Biochemist: The target is a DinB-like domain-containing protein from Bacteroidota, possibly just one domain of it, and the site spans helices and loops. The binder is a nanobody, numbered sequentially along its chain.

Target: MQNSINKIRQVRLFILRQLDGLSNEQLNRIPEGFNNNIIWNIAHLICAGQGLSYLRSGLPATVDQKYIVPFRTGTKPEGIIADAETDTIKELFINSIDDMERDYNNSIFQQQTYTPSEGIQKGYGITLSNIDDALDFLLYHEGLHSGQILALKRLVV

Starting nanobody: QVQLQESGGGLVQAGGSLRLSCVASGRTSSGDERVWFRQAPGKERKFVAAIDDAVTLYAESVKGRFTISRDNAKNTVHLQMNSLKPEDTAVYYCHSFILYLQRHYWGKGTQVTVSS

Folding the sequences together gives this model.
């Protein structure tokens, strides 16, 4: 179970390497046939990680709400994210996993009542009953959006 | 198909309270996110608060004054608005994104007017 956070970190590092050489315009571009872009998917992973770990454990998020609210499931880009903000999002992408690992290793999540997501239960038939179940699901979710990012990258280069 | 109906708007003096309701009909579940947005005359629609089955989120401008809640038995989401200010004057819209349908649904809105 603890190994899942390290795997999530490694997947995020892999994702960041895929962004090497992309301009801010490419990160923000919405290719024909798509409803979002590379930077939305990065921020969405931050949002989902915070939601399924901290928020479902009854804990406050460790990132500012401006990196959660616009990137919730079902949202789409509403404008161009400036260079300074895309840089911040890339930093939070790793820093938020470091925070999660610290708090997991200090048993912060394990002391809380965890509230399973009904949306995931209904959509996948999977019940996430605790932080460990959530981390396993998050690893899958990182893979889902990694695939989306790789597809988007091919359309912007 | 999902339909959303807002109610509870009206005229109130600054410092007062209102309770908005958003009733969903059709194929819905408690896991579906419900969101309140508001739109002041001549302004862009702004996020106010969101709730899914357990998680709530609030715009910074309403934290501590507004409370979102849900009554799953009635498929209803409420927005309790306390300590109202003239700047809270807007049409309030209920929104839902239904994940398994991949669809967005909007209510027609309810007017809230806060007089000084």
């Amino acid at each position: 179970m603890q190994n899942s956070i390290n795997k999530i970190r490694q997947v995020r590092l892999f994702i960041l390497r895929q962004l090497d050489g992309l301009s801010n315009e490419q990160l923000n571009r919405i290719p024909e046939g798509f409803n979002n872009n590379i930077i939305w998917n990065i921020a969405h992973l931050i949002c989902a990680g915070q939601g399924l770990s901290y928020l479902r454990s009854g804990l406050p998020a460790t990132v500012d709400q401006k990196y959660i609210v616009p990137f919730r499931t079902g949202t789409k880009p509403e404008g161009i994210i400036a260079d300074a903000e895309t840089d911040t999002i890339k930093e939070l992408f790793i820093n938020s996993i470091d925070d999660m690992e610290r708090d997991y290793n200090n048993s912060i999540f394990q002391q809380q009542t965890y509230t399973p997501s009904e949306g995931i239960q209904k959509g996948y038939g999977i019940t996430l009953s605790n932080i460990d179940d959530a981390l396993d699901f998050l690893l899958y979710h990182e893979g889902l959006h990694s695939g989306q990012i790789l597809a988007l990258k091919r359309l912007v280069v | 198909q999902v339909q959303l109906q807002e109610s509870g708007g009206g005229l109130v003096q600054a410092g007062g309270s209102l309770r908005l309701s958003c009733v969903a009909s059709g194929r819905t579940s408690s896991g579906d996110e419900r969101v309140w947005f508001r739109q002041a005359p001549g302004k862009e629609r702004k996020f106010v608060a969101a709730i899914d089955d357990a998680v709530t989120l609030y715009a910074e401008s309403v934290k501590g004054r507004f409370t979102i809640s849900r009554d799953n038995a009635k498929n209803t989401v409420h927005l309790q608005m306390n300590s109202l200010k003239p700047e809270d004057t807007a049409v309030y819209y209920c929104h839902s994104f239904i994940l398994y349908l991949q669809r967005h649904y909007w209510g027609k809105g309810t007017q809230v007017t806060v007089s000084s």

Structural biologist: Every structure and every change in binding here is computed, not measured.

Biochemist: The first trial combines S29H in CDR1 with V55G and L57N in CDR2. Do they weaken or strengthen the grip?

Structural biologist: They are predicted to weaken it greatly. The binder's Ser29 rests against the target's Lys122, Val55 against Leu55, and Leu57 against Ile68, Val69 and Arg72. The variant has no reliable placement. Losing hydrophobic side chains from CDR2 is a plausible cause, though the mutations cannot be separated.

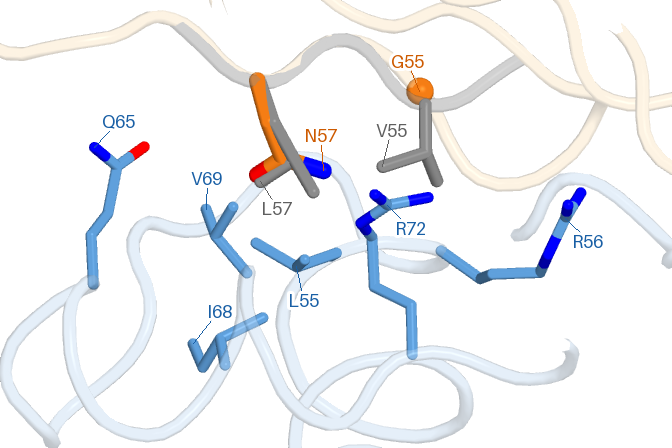
L57N and V55G overlaid on the earlier pose near Leu55, Ile68, Val69 and Arg72, with old side chains gray, new ones orange and target residues blue. Throughout, dashed lines are the polar contacts of just the one model drawn; the discussion ignores those that don't recur across predictions.

Biochemist: Is G31H, in CDR1 of the starting design, favourable or unfavourable?

Structural biologist: Strongly unfavourable, by prediction. The backbone of Gly31 hydrogen-bonds to the target's Glu118, and with histidine no convincing complex forms. Glycine may allow a close approach or a backbone shape that histidine cannot.

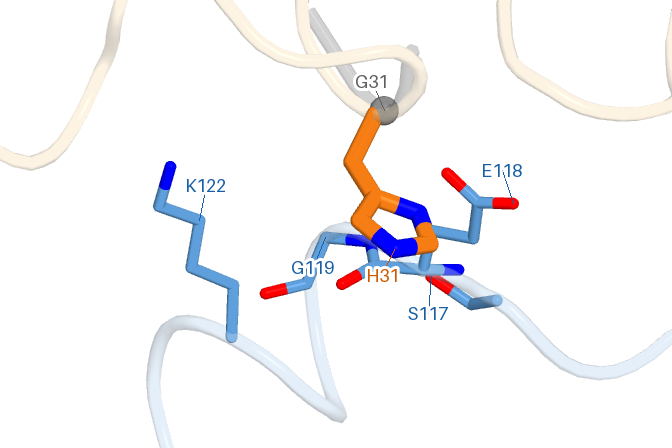
G31H overlaid on the earlier pose, beside the target's Glu118 and Gly119.

Biochemist: Is S29A, also in CDR1, likely to hurt the interaction?

Structural biologist: No, predicted binding stays about the same. Alanine lies against the target's Lys122 just as serine does, so the hydroxyl seems dispensable here. The starting design remains the current lead.

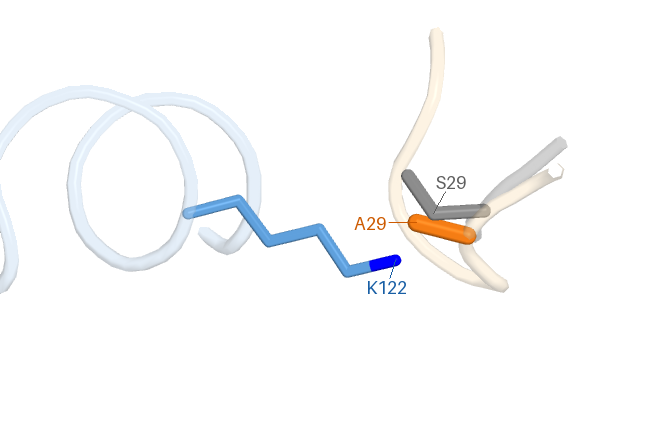
S29A beside the target's Lys122.

Biochemist: Does H104L in CDR3 loosen or tighten the hold?

Structural biologist: It loosens the predicted hold sharply. His104 only grazes the target's Gly74, yet the leucine variant cannot be placed with confidence. So light a contact does not explain the loss; the histidine might help shape the loop.

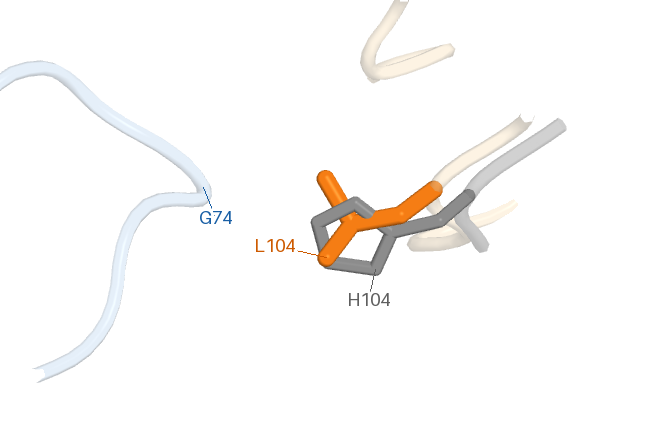
H104L beside the target's Gly74.

Biochemist: How does E33Q in CDR1 come out, favourable or unfavourable?

Structural biologist: Very unfavourable in the model. Glu33 forms a salt bridge with the target's Arg72, and the variant has no dependable binding position. Glutamine is nearly the same size but uncharged, which suggests that the negative charge is what counts.

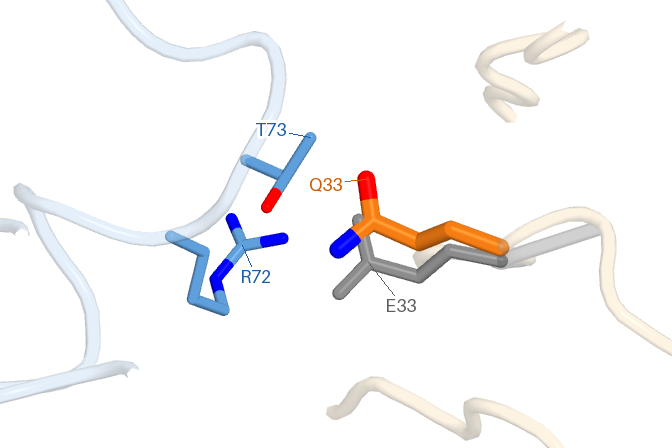
E33Q overlaid on the earlier pose, near the target's Arg72 and Thr73.

Biochemist: Would A54G in CDR2, with F97Y and L99Q in CDR3, hurt the interaction?

Structural biologist: No, they are predicted to help, and this becomes the current lead. Tyr97 keeps phenylalanine's packing on the target's Thr73 and Gly74. Gln99 settles against Thr73, whereas leucine only brushes it and Gly119. Gly54 gives up alanine's contact with Thr115. Elsewhere, the binder's Asp53 gains packing on Arg56 while Leu57 loses it on Arg72. Polar groups may suit the threonine's surroundings, but no single mutation can take the credit.

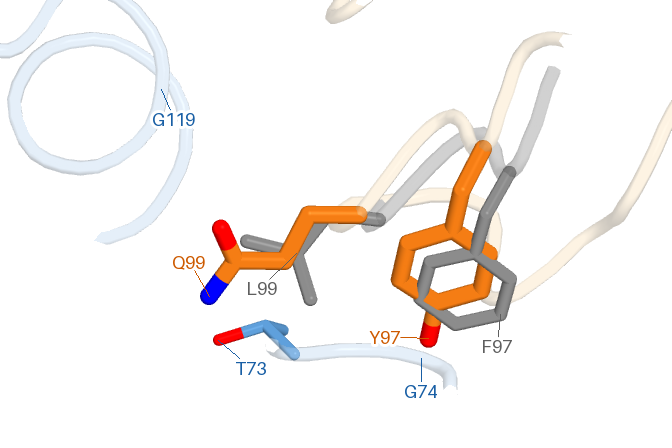
F97Y and L99Q near the target's Thr73, Gly74 and Gly119.

Biochemist: On that new lead, does L57R in CDR2 weaken or strengthen the grip?

Structural biologist: It weakens the computed grip severely. Leu57 makes only glancing contact with the target's Leu55 and Gln65 here, and arginine leaves the complex unresolved. A long cation may be unwelcome near the hydrophobic Ile68 and Val69 and the positive Arg72.

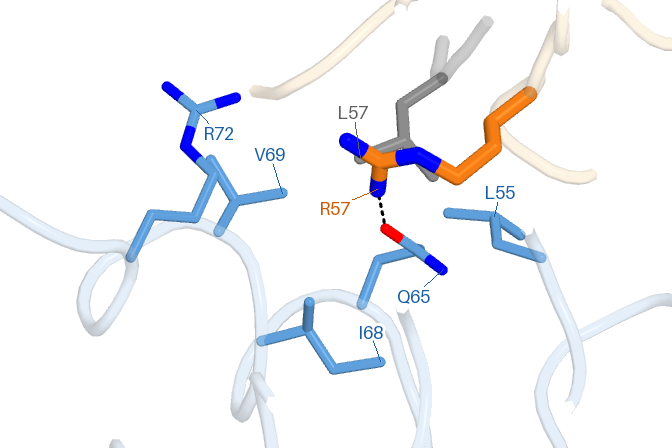
L57R among the target's Leu55, Gln65, Ile68, Val69 and Arg72.

Biochemist: Are G31R in CDR1 and D52S and D53A in CDR2 favourable together?

Structural biologist: They are predicted to be highly unfavourable. Both aspartates form salt bridges with the target's Arg56. Asp53 also packs on Arg56 and Glu118 and hydrogen-bonds to the Glu118 backbone, despite the like charge, while Gly31 bonds to Glu118 through its own backbone. No trustworthy pose remains. Removing the acids could be responsible, but so could replacing the glycine.

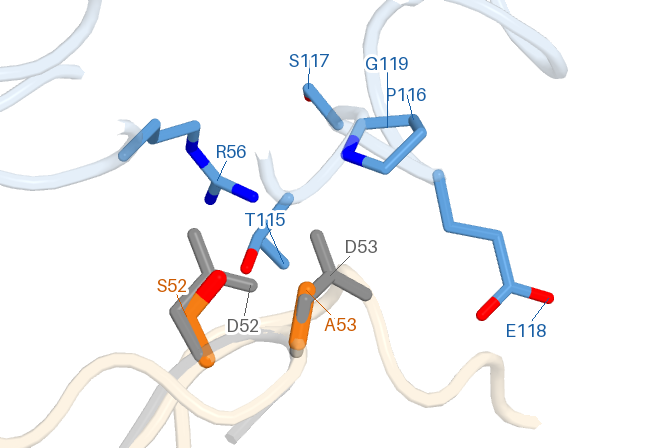
D52S and D53A overlaid on the earlier pose, near the target's Arg56, Ser117 and Glu118.

Biochemist: Is V55F in CDR2, paired with Y97F in CDR3, likely to hurt?

Structural biologist: Yes, the expected damage is large. Val55 nestles against the target's Leu55, Arg56 and Thr115, and Tyr97 against Thr73 and Gly74; the variant finds no clear seat. The starting design accommodates Phe97, so I suspect the bulk at 55, though this trial does not isolate it.

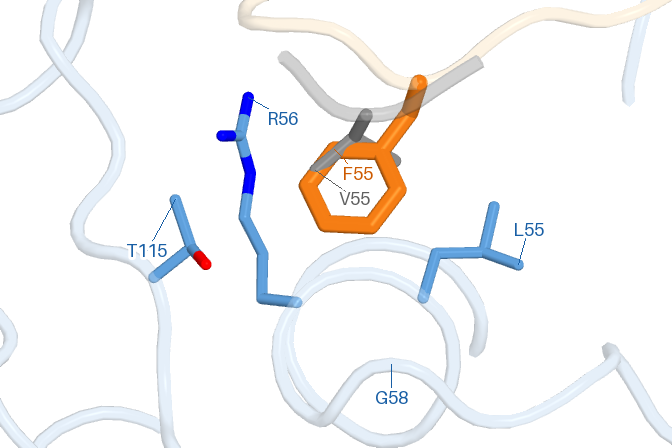
V55F near the target's Leu55, Arg56 and Thr115.

Biochemist: What do G31Q and E33W in CDR1, plus Y97R in CDR3, do to the grip?

Structural biologist: They weaken it drastically in the prediction. Gly31's bond to the target's Glu118, Glu33's salt bridge to Arg72 and Tyr97's packing on Thr73 and Gly74 give way to an uncertain arrangement. Any of the mutations could be the cause. Trading an acid for tryptophan while adding arginine seems a poor match for Arg72.

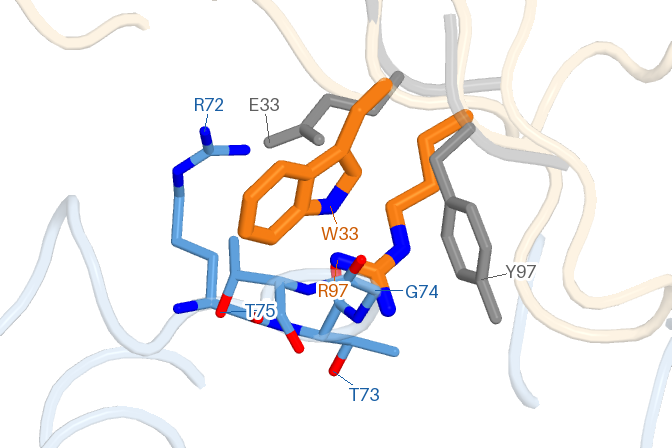
E33W and Y97R overlaid on the earlier pose, near the target's Arg72, Thr73 and Gly74.

Biochemist: Is V55Y alone, in CDR2, favourable or unfavourable?

Structural biologist: Markedly unfavourable, as modelled. Tyrosine keeps valine's contact with the target's Leu55 and Arg56 but not with Thr115. The binder's Asp53 loses its packing on Arg56 and Glu118 and its bond to the Glu118 backbone, although Ser29 gains a hydrogen bond to Glu118. The ring probably displaces CDR2, which would fit the phenylalanine result too.

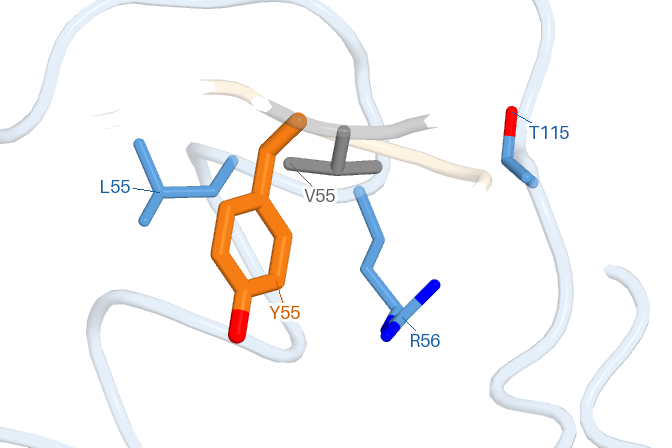
V55Y near the target's Leu55, Arg56 and Thr115.

Biochemist: Should I expect S30H in CDR1 with L101R in CDR3 to hurt?

Structural biologist: No, predicted binding improves, and both carry forward into the current lead. His30 packs on the target's Glu118, replacing serine's hydrogen bond, and the binder's Glu33 adds packing on Arg72. Neither leucine nor arginine at 101 holds a lasting contact with the target. The contacts do not reveal which mutation helps.

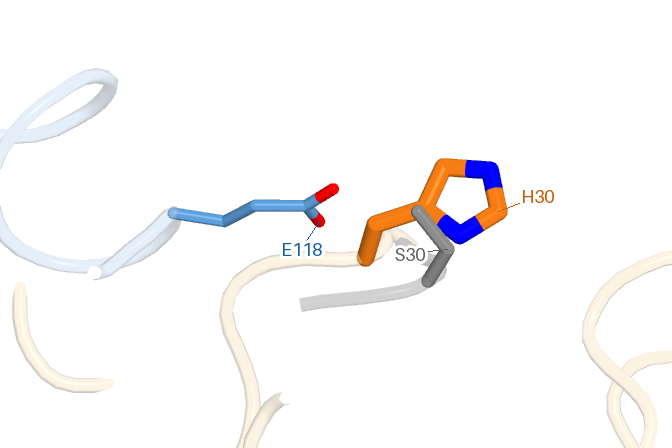
S30H beside the target's Glu118.

Biochemist: Does Y100R in CDR3 strengthen or weaken that lead's hold?

Structural biologist: The model has it much weaker. Tyr100 lies against the target's Lys122, and the arginine variant has no credible pose. An aromatic ring can cover a lysine's hydrocarbon stem, whereas arginine probably brings repulsion between positive charges.

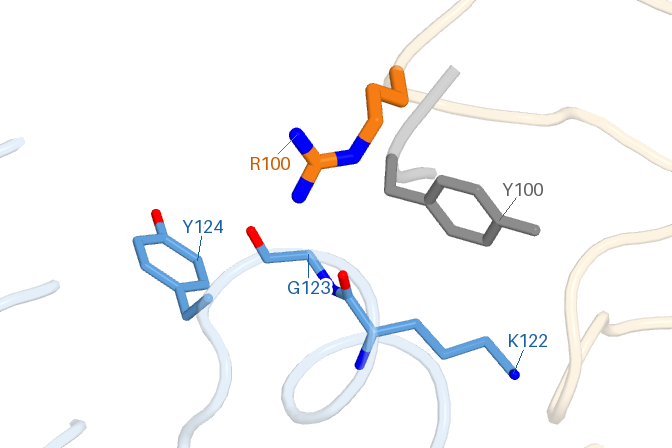
Y100R overlaid on the earlier pose, near the target's Lys122, Gly123 and Tyr124.

Biochemist: Favourable or unfavourable: Y58G in CDR2 with Y97W in CDR3?

Structural biologist: Unfavourable, by prediction. Gly58 retains the backbone hydrogen bond to the target's Gln65, and Trp97 packs on Thr73 and Gly74 as tyrosine does, so the contacts leave the decline unexplained. Glycine might make the backbone too mobile, or tryptophan might fit less well.

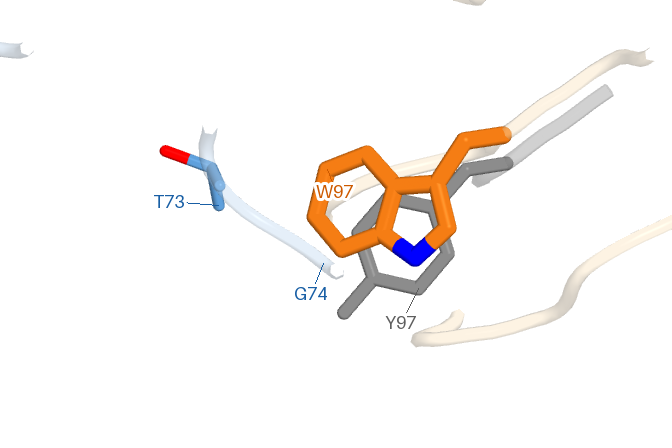
Y97W beside the target's Thr73 and Gly74.

Biochemist: Is G31N in CDR1, with L57Y and Y58I in CDR2, likely to harm the interaction?

Structural biologist: Yes, the predicted harm is severe. In the current lead, Gly31 only skims the target's Glu118 and Gly119; Asn31 packs on Glu118 and hydrogen-bonds to Lys122. Tyr57 extends leucine's contact with Arg72 to Leu55, Gln65 and Val69, and Ile58 keeps the backbone bond to Gln65.

But the binder's acids rearrange. Asp52 switches its salt bridge from Arg56 to Arg72, Glu33 stops packing on Arg72, and Asp53 trades packing on Arg56 for hydrogen bonds to Arg56 and Ser117. The added contacts apparently fail to compensate for that disturbance.

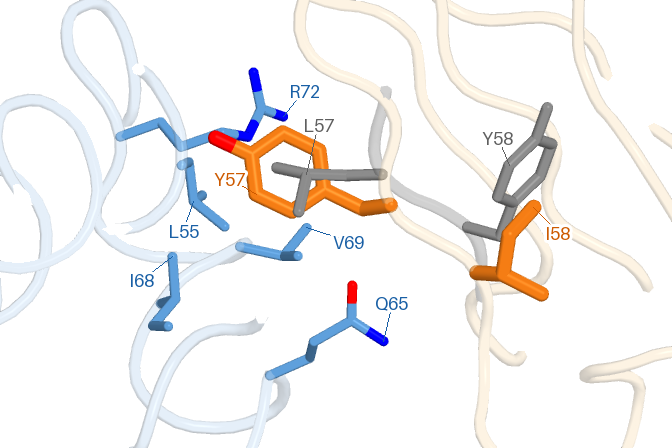
L57Y and Y58I near the target's Leu55, Gln65, Val69 and Arg72.

Biochemist: Does Q99W in CDR3 weaken or strengthen the grip?

Structural biologist: It strengthens the predicted grip and becomes the current lead. Glutamine packs only on the target's Thr73. Tryptophan keeps that, reaches Gly119, Gly123 and Tyr124, and hydrogen-bonds to the Gly119 backbone. Glycines leave a helix's backbone exposed, which probably suits a flat ring with a hydrogen-bond donor. The binder's Asp53 also gains packing on Ser117. The gain comes despite His30 losing its packing on Glu118, Glu33 its packing on Arg72, and His104 a hydrogen bond to the Gly74 backbone.

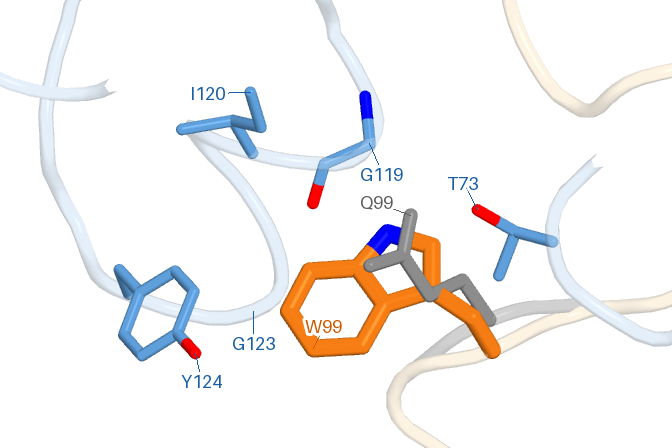
Q99W among the target's Thr73, Gly119, Gly123 and Tyr124.

Biochemist: Which design is best overall?

Structural biologist: That one, carrying S30H, A54G, F97Y, L99W and L101R relative to the start. It is predicted to bind far better than the starting nanobody, with a confidently modelled interface.

Final nanobody: QVQLQESGGGLVQAGGSLRLSCVASGRTSHGDERVWFRQAPGKERKFVAAIDDGVTLYAESVKGRFTISRDNAKNTVHLQMNSLKPEDTAVYYCHSYIWYRQRHYWGKGTQVTVSS

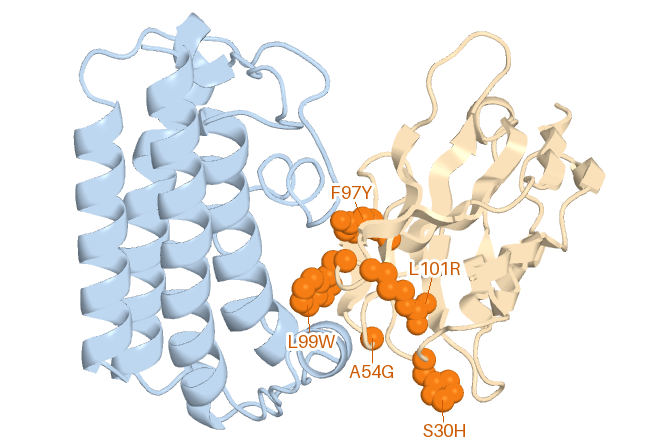
The final complex, with the target pale blue, the binder pale orange and side chains that differ from the start as orange spheres.

Biochemist: So what does this target want from a binder?

Structural biologist: The predictions favour acids facing its arginines: the binder's Glu33 at Arg72, and Asp52 and Asp53 at Arg56, with the clearest evidence for Glu33. They also favour aromatic rings in CDR3: Trp99 over the target's Gly119, Gly123 and Tyr124, Tyr100 against Lys122, and Tyr97 on Thr73 and Gly74. Around these, they favour keeping Gly31 beside Glu118, a compact Val55 against Leu55, and Leu57 and His104 despite their light contacts. The framework's Phe47 packs on Val69 and Arg72, but no trial tests it.

They argue against neutralising Glu33, replacing Gly31, putting a ring at 55, or placing arginine at 57 or 100. Extra contact looks worthwhile when the salt bridges to Arg56 and Arg72 stay in place.